# Remodelling a nanobody against a nucleotidyltransferase domain

A lone tyrosine stood on a helix at the binding site, which also held an isoleucine-bearing loop and a cluster of aspartates. This mix of greasy and acidic surface belonged to the target, a polymerase beta nucleotidyltransferase domain-containing protein from Desulfobacteraceae.

Target sequence: MSSAKDNALNKARKLIKLLNLNGIEVSEAYLFGSVTRGTAHNNSDIDIAIVSKNFTGIPFYDVQTISKYRRSIDLKLEVHPFSMDDILVDAPLFFIQIRNEGIRII

Starting nanobody (VHH, 118 residues): EVQLQESGGGLVQAGGSLRLSCAASGSISRFNRMGWYRQAPGKQREVVAVITRLGLTVYVDSVKGRFTISRDNAKNTVYLQMNSLKPEDTAVYYCNVGRGANGDNQEWGKGTLVTVSS

All structures and binding changes described here were computed, not measured. Each mutant was compared with its parent, the best design up to that point. Numbering is sequential along each chain and follows no antibody scheme. Target residues are identified as such, and all others are the nanobody's.

## 1. Arg33→Gln, Val58→Thr and Asn105→Ser

Predicted affinity following these replacements turned out far lower. In the parent, Arg33 of CDR1 lay against target Ile58 and formed a salt bridge with target Asp86. Val58 of CDR2 touched target Tyr61, and Asn105 of CDR3 hydrogen-bonded to target Asp90.

The mutant could not be placed reliably on the target. Losing a charge, making a greasy contact polar or shortening a hydrogen-bonding side chain could each have contributed.

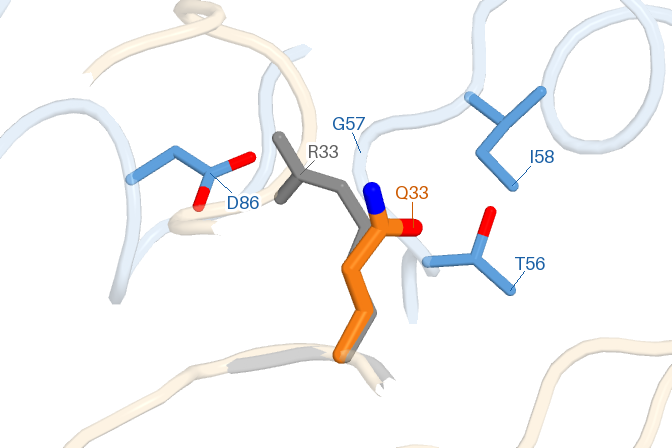
Arg33→Gln is laid onto the parent's pose, with the old side chain gray, the new one orange, and target Thr56, Gly57, Ile58 and Asp86 blue. In every panel, a dashed line is a polar contact in that particular model; the text counts only contacts that most of the models share.

## 2. Val50→Trp, Ala101→Ile and Asn102→Arg

This mutant's affinity was estimated to be far below the parent's. Val50 of CDR2 had rested against target Ile58. In CDR3, Ala101 had touched target Pro92, and both its backbone and Asn102 had hydrogen-bonded to target Asp90. No convincing complex emerged. All three replacements added bulk, so crowding was a plausible cause.

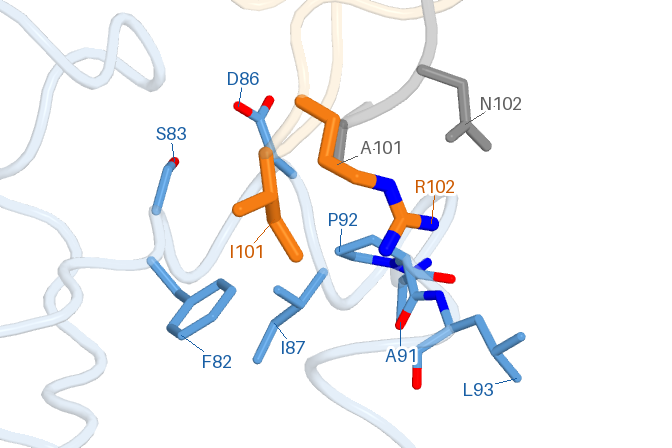
Ala101→Ile and Asn102→Arg are overlaid on the parent's pose, with target residues including Asp86, Ile87 and Pro92.

## 3. Leu56→Ala, Val58→Leu and Asn102→Tyr

For predicted binding, this trio was beneficial, and the mutant became the parent. In CDR2, the smaller Ala56 still reached target Asn54, while Leu58 kept a hydrocarbon surface against target Tyr61. Tyr102 gave up the asparagine's bond to target Asp90 and settled on target Ile58 and Pro59, nonpolar partners that suit an aromatic ring.

Elsewhere, Asn32 met target Val89, Arg33 gained a hydrogen bond to the backbone of target Thr56, and Thr52 gained one to target Asp85. Gly100, Ala101 and Asn105 lost contacts with target Asp86, Pro92 and Asp90, respectively. No single replacement could be credited.

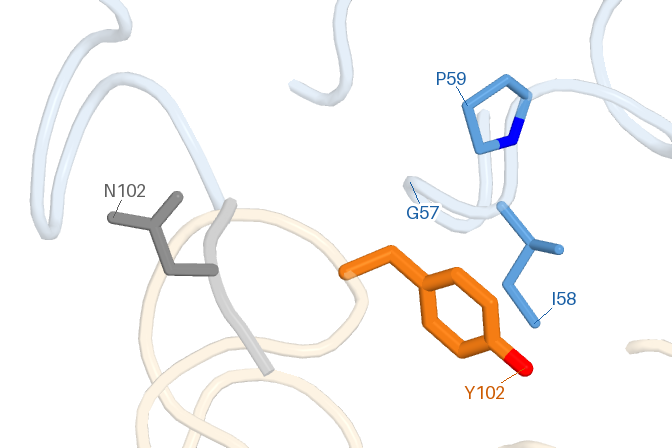
Asn102→Tyr is shown with target Gly57, Ile58 and Pro59, the old binder laid onto the new pose.

## 4. Arg33→Lys, Leu54→Ile and Leu58→Met

These replacements seemed to leave modelled affinity much lower, with no dependable pose. In the parent, Leu54 of CDR2 nestled against target Lys53, Met84 and Asp85, and Leu58 met target Tyr61.

Each change looked conservative. Yet lysine lacks the broad guanidinium group that may have let Arg33 engage target Thr56 and Asp86 together, isoleucine branches closer to the backbone, and methionine is more flexible. Any of these differences might have mattered.

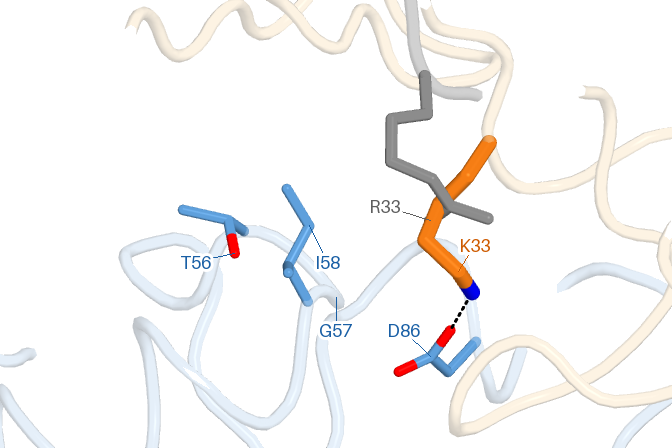
Arg33→Lys is shown with target Thr56, Gly57, Ile58 and Asp86.

## 5. Gly103→Ser

This CDR3 replacement brought a predicted loss of affinity. Neither residue held a steady contact with the target, but the neighbouring Tyr102 left target Ile58 and Pro59 and, along with Ala101, met target Pro92. Glycine permits backbone angles that serine disfavors, so the replacement may have reshaped the loop.

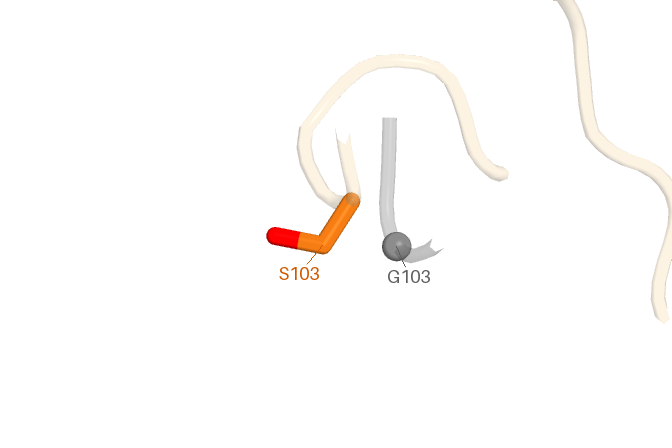
Gly103→Ser is shown with no target residue close enough to draw.

## 6. Leu54→Arg

Following Leu54→Arg, the nanobody was expected to bind much more weakly. Leucine had fitted against target Lys53, Met84 and Asp85, with its backbone bonded to the aspartate, whereas the mutant had no trustworthy pose. Arginine might look attractive beside an acid, but its length, and its charge near the target lysine, probably made it a poor substitute.

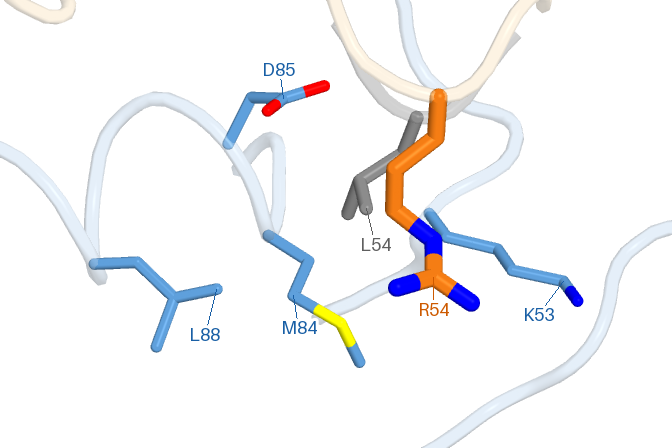
Leu54→Arg is laid onto the parent's pose beside target Lys53, Met84, Asp85 and Leu88.

## 7. Asn105→Asp

Computed affinity after this CDR3 replacement came out lower. Asn105 no longer had a stable target partner, and aspartate found none. Arg99 gained a salt bridge to target Asp90, but Arg53 lost one to target Asp85, while Asn32 and Val50 parted from target Val89 and Ile58, respectively. Extra negative charge may have been unwelcome facing an acidic site.

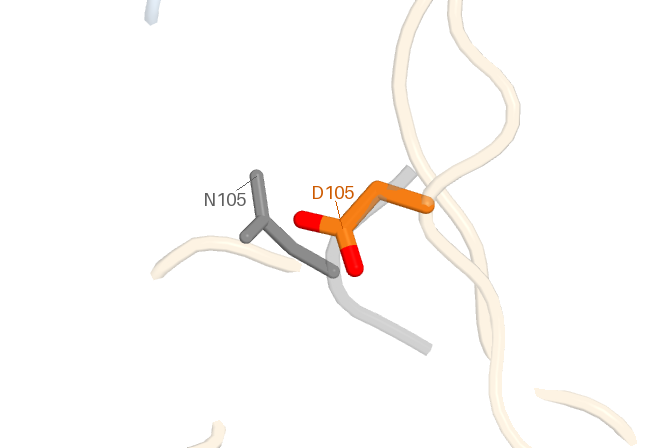
Asn105→Asp appears without any target residue in drawing range.

## 8. Asn32→Gln, Arg33→His and Thr57→Lys

The estimated affinity of this mutant fell far short of the parent's. Asn32 of CDR1 had hydrogen-bonded to target Asp86, also the salt-bridge partner of Arg33, while Thr57 of CDR2 had only grazed target Thr56. The mutant's placement was too uncertain to assign contacts. A longer amide and a shorter, mostly neutral histidine could have disturbed both links to the aspartate, though the lysine could not be cleared of blame.

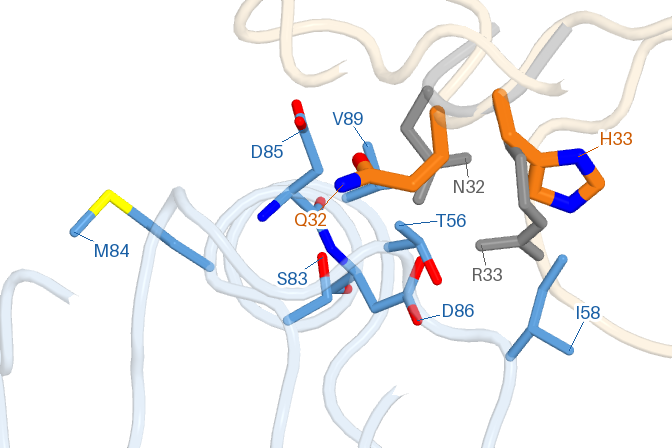
Asn32→Gln and Arg33→His are overlaid on the parent's pose, with target residues including Thr56, Ile58, Asp85 and Asp86.

## 9. Gly98→Lys

For modelled binding, this CDR3 replacement was harmful. Neither glycine nor lysine engaged the target steadily. Some contacts appeared elsewhere, including Ala101 against target Asp86, but Tyr102 again lost target Ile58 and Pro59. As at position 103, removing a glycine may have altered the loop's shape.

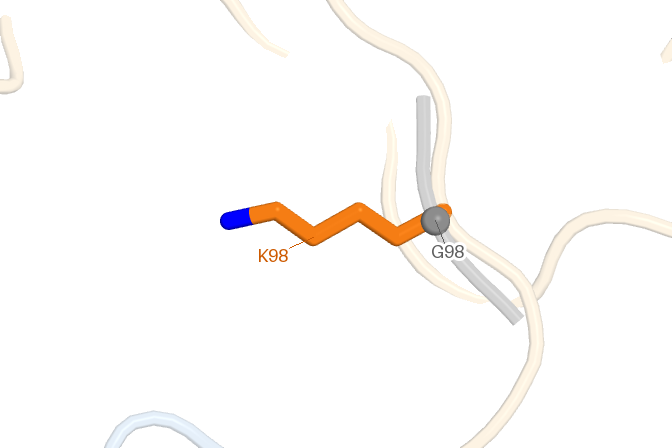
Gly98→Lys is shown with no target residue near enough to include.

## 10. Thr52→Asn

It appeared that Thr52→Asn left predicted affinity far lower. This CDR2 threonine had leaned on target Thr56 and hydrogen-bonded to target Asp85, and with asparagine no reliable complex was found. Asparagine can also donate hydrogen bonds, but it reaches farther and lacks the methyl group, so it probably could not fill both roles.

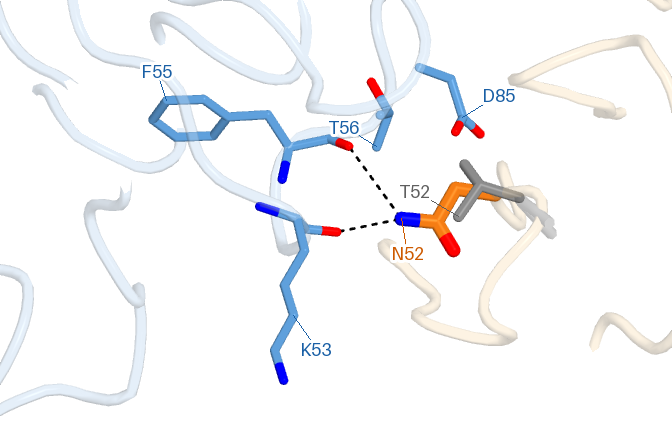
Thr52→Asn is shown with target Lys53, Phe55, Thr56 and Asp85.

## 11. Thr57→Gly

The Thr57→Gly mutant showed a large predicted loss of affinity and no well-defined pose. Threonine had only brushed target Thr56, so direct contacts did not explain the size of the effect. A beta-branched side chain restricts the backbone, and glycine may have loosened the surrounding stretch of CDR2.

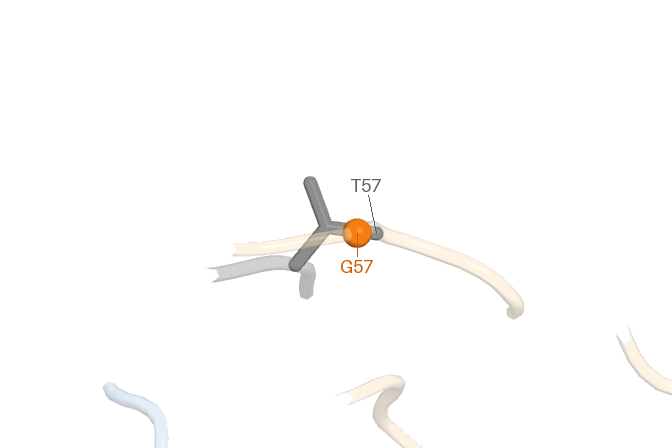
Thr57→Gly is laid onto the parent's pose, with no target residue close enough to draw.

## 12. Arg99→Lys

After this CDR3 replacement, the nanobody was predicted to bind about as strongly as before, and the parent was kept. Arginine had touched target Val89, whereas lysine had no lasting partner. That contact was perhaps dispensable, or offset by new ones from the Arg53 backbone to target Asp85 and from Leu58 to target Thr56.

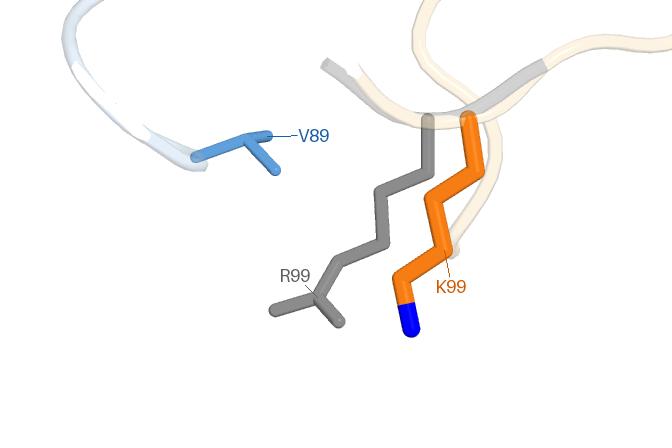
Arg99→Lys is shown beside target Val89.

## 13. Thr57→Ile

Predicted affinity following Thr57→Ile turned out higher, and the replacement was carried forward. Threonine had scarcely reached the target, and isoleucine made no steady contact. Ala56 gained a contact with target Thr56, while Arg53 lost its salt bridge to target Asp85, an exchange that did not clearly explain the gain.

Taken with the glycine mutant, the result suggested a structural role. Isoleucine, beta-branched like threonine, favors an extended backbone and may have supported CDR2 better still.

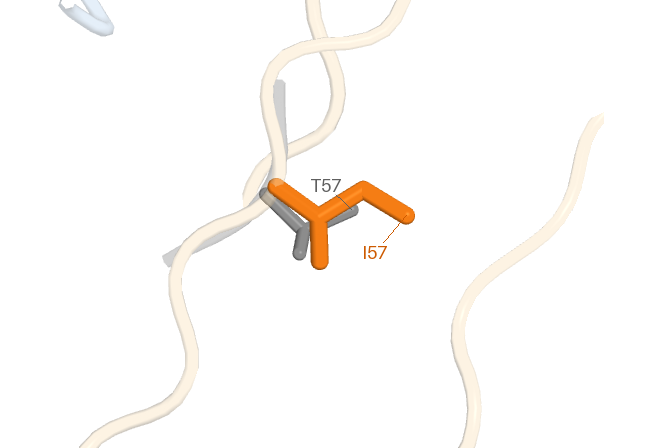
Thr57→Ile appears with no target residue in drawing range.

## 14. Arg33→Tyr

This mutant's affinity was estimated to be much lower than the parent's, and its pose was unresolved. Arginine had bonded to the backbone of target Thr56, lain along target Ile58 and paired with target Asp86. A rigid, neutral ring presumably could not reproduce that combination. Here the position was changed alone, which strengthened the suspicion that losing Arg33 had hurt the earlier triple mutants.

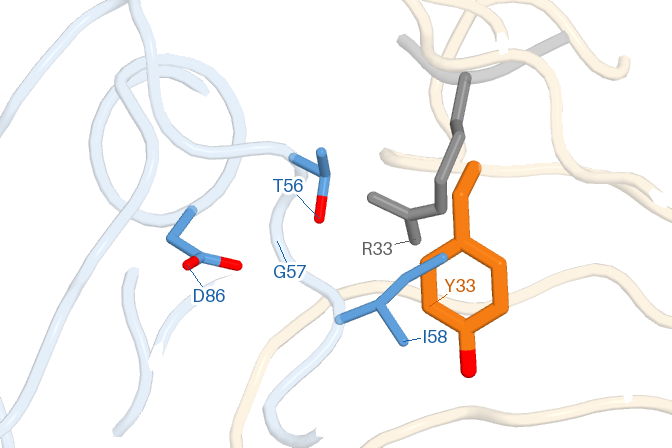
Arg33→Tyr is shown with target Thr56, Gly57, Ile58 and Asp86.

## 15. Asn32→Ser

For computed binding, Asn32→Ser was beneficial, and the mutant became the parent. Serine kept the hydrogen bond to target Asp86 and the contact with target Asp85, but fitted against target Asp86 in place of Val89. Its short side chain may have allowed a snugger approach to the acidic pair.

CDR3 adjusted too. Arg99 left target Val89 for a salt bridge with target Asp90, and the Gly100 backbone regained its bond to target Asp86. Meanwhile, Tyr102 lost target Ile58, and Ala56 in CDR2 lost target Thr56.

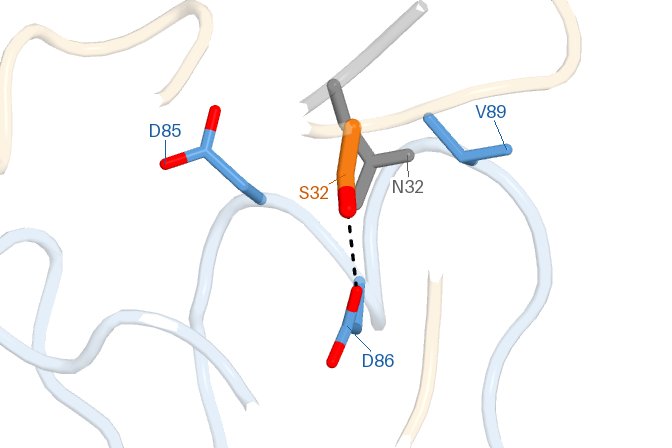
Asn32→Ser is shown with target Asp85, Asp86 and Val89.

## 16. Ser29→Trp

This CDR1 replacement seemed to leave predicted affinity about where it was, so serine stayed. Both residues only skimmed target Val89. The position probably lay at the rim of the interface, where a large ring could be accommodated without burying useful surface.

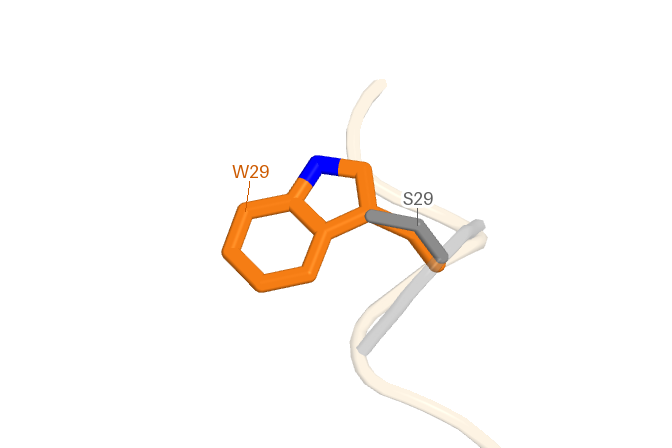
Ser29→Trp is shown with no target residue near enough to draw.

## 17. Ser29→Arg, Ser32→Pro and Thr52→Val

This combination gave a large predicted loss of affinity. Arg29, like serine, hardly reached target Val89. Pro32 touched target Asp85 and Val89 but lacked the hydrogen bond to target Asp86. Val52 preserved threonine's packing against target Thr56 and Asp85 but not its bond to that aspartate, which the Arg53 backbone also released. Removing hydroxyl donors from beside the acids was a likely cause, although the replacements were not tested separately.

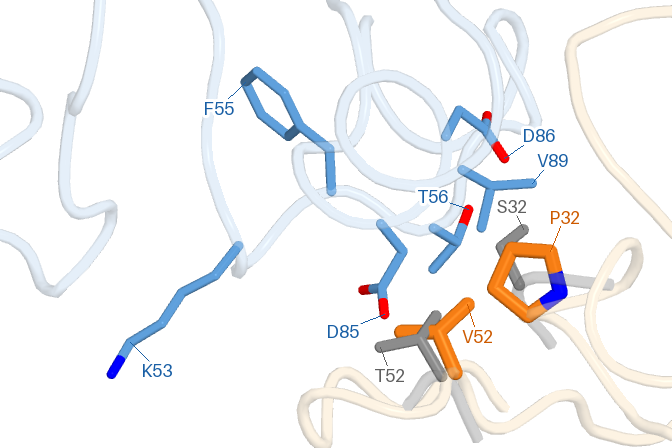
Thr52→Val and Ser32→Pro are shown with target residues including Thr56, Asp85, Asp86 and Val89.

## The best design and what the target favored

The best design was mutant 15, which carried Asn32→Ser, Leu56→Ala, Thr57→Ile, Val58→Leu and Asn102→Tyr. Its interface was modelled with confidence, and it was predicted to bind far better than the starting nanobody.

Final sequence: EVQLQESGGGLVQAGGSLRLSCAASGSISRFSRMGWYRQAPGKQREVVAVITRLGAILYVDSVKGRFTISRDNAKNTVYLQMNSLKPEDTAVYYCNVGRGAYGDNQEWGKGTLVTVSS

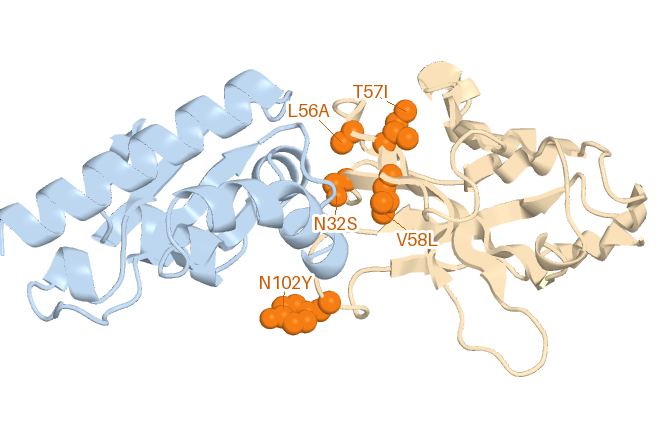
The whole final complex is shown with the target pale blue, the binder pale orange and the side chains that differ from the start as orange spheres.

The predictions favored small hydroxyl donors at the acidic pair, with Ser32 bonding to target Asp86 and Thr52 to target Asp85. Backbone bonds from Arg53, Leu54 and Gly100 supplemented them, and Arg99 paired with target Asp90. Arginine was preferred at position 33, where it held the backbone of target Thr56 and lay against target Ile58, although its earlier salt bridge was absent from the final model.

Around this polar centre, the favored side chains were nonpolar: Leu54 against target Lys53 and Met84, Ala56 against target Asn54, Ala101 against target Pro59, and Leu58 with framework Val47 against target Tyr61. Tyr102 had no steady contact in the final model, so its own value remained uncertain.

Away from direct contact, the predictions favored isoleucine at position 57 and glycines at 98 and 103. They argued against replacing Arg33, putting arginine at 54, removing the hydroxyl at 52, placing glycine at 57 or adding an acid at 105.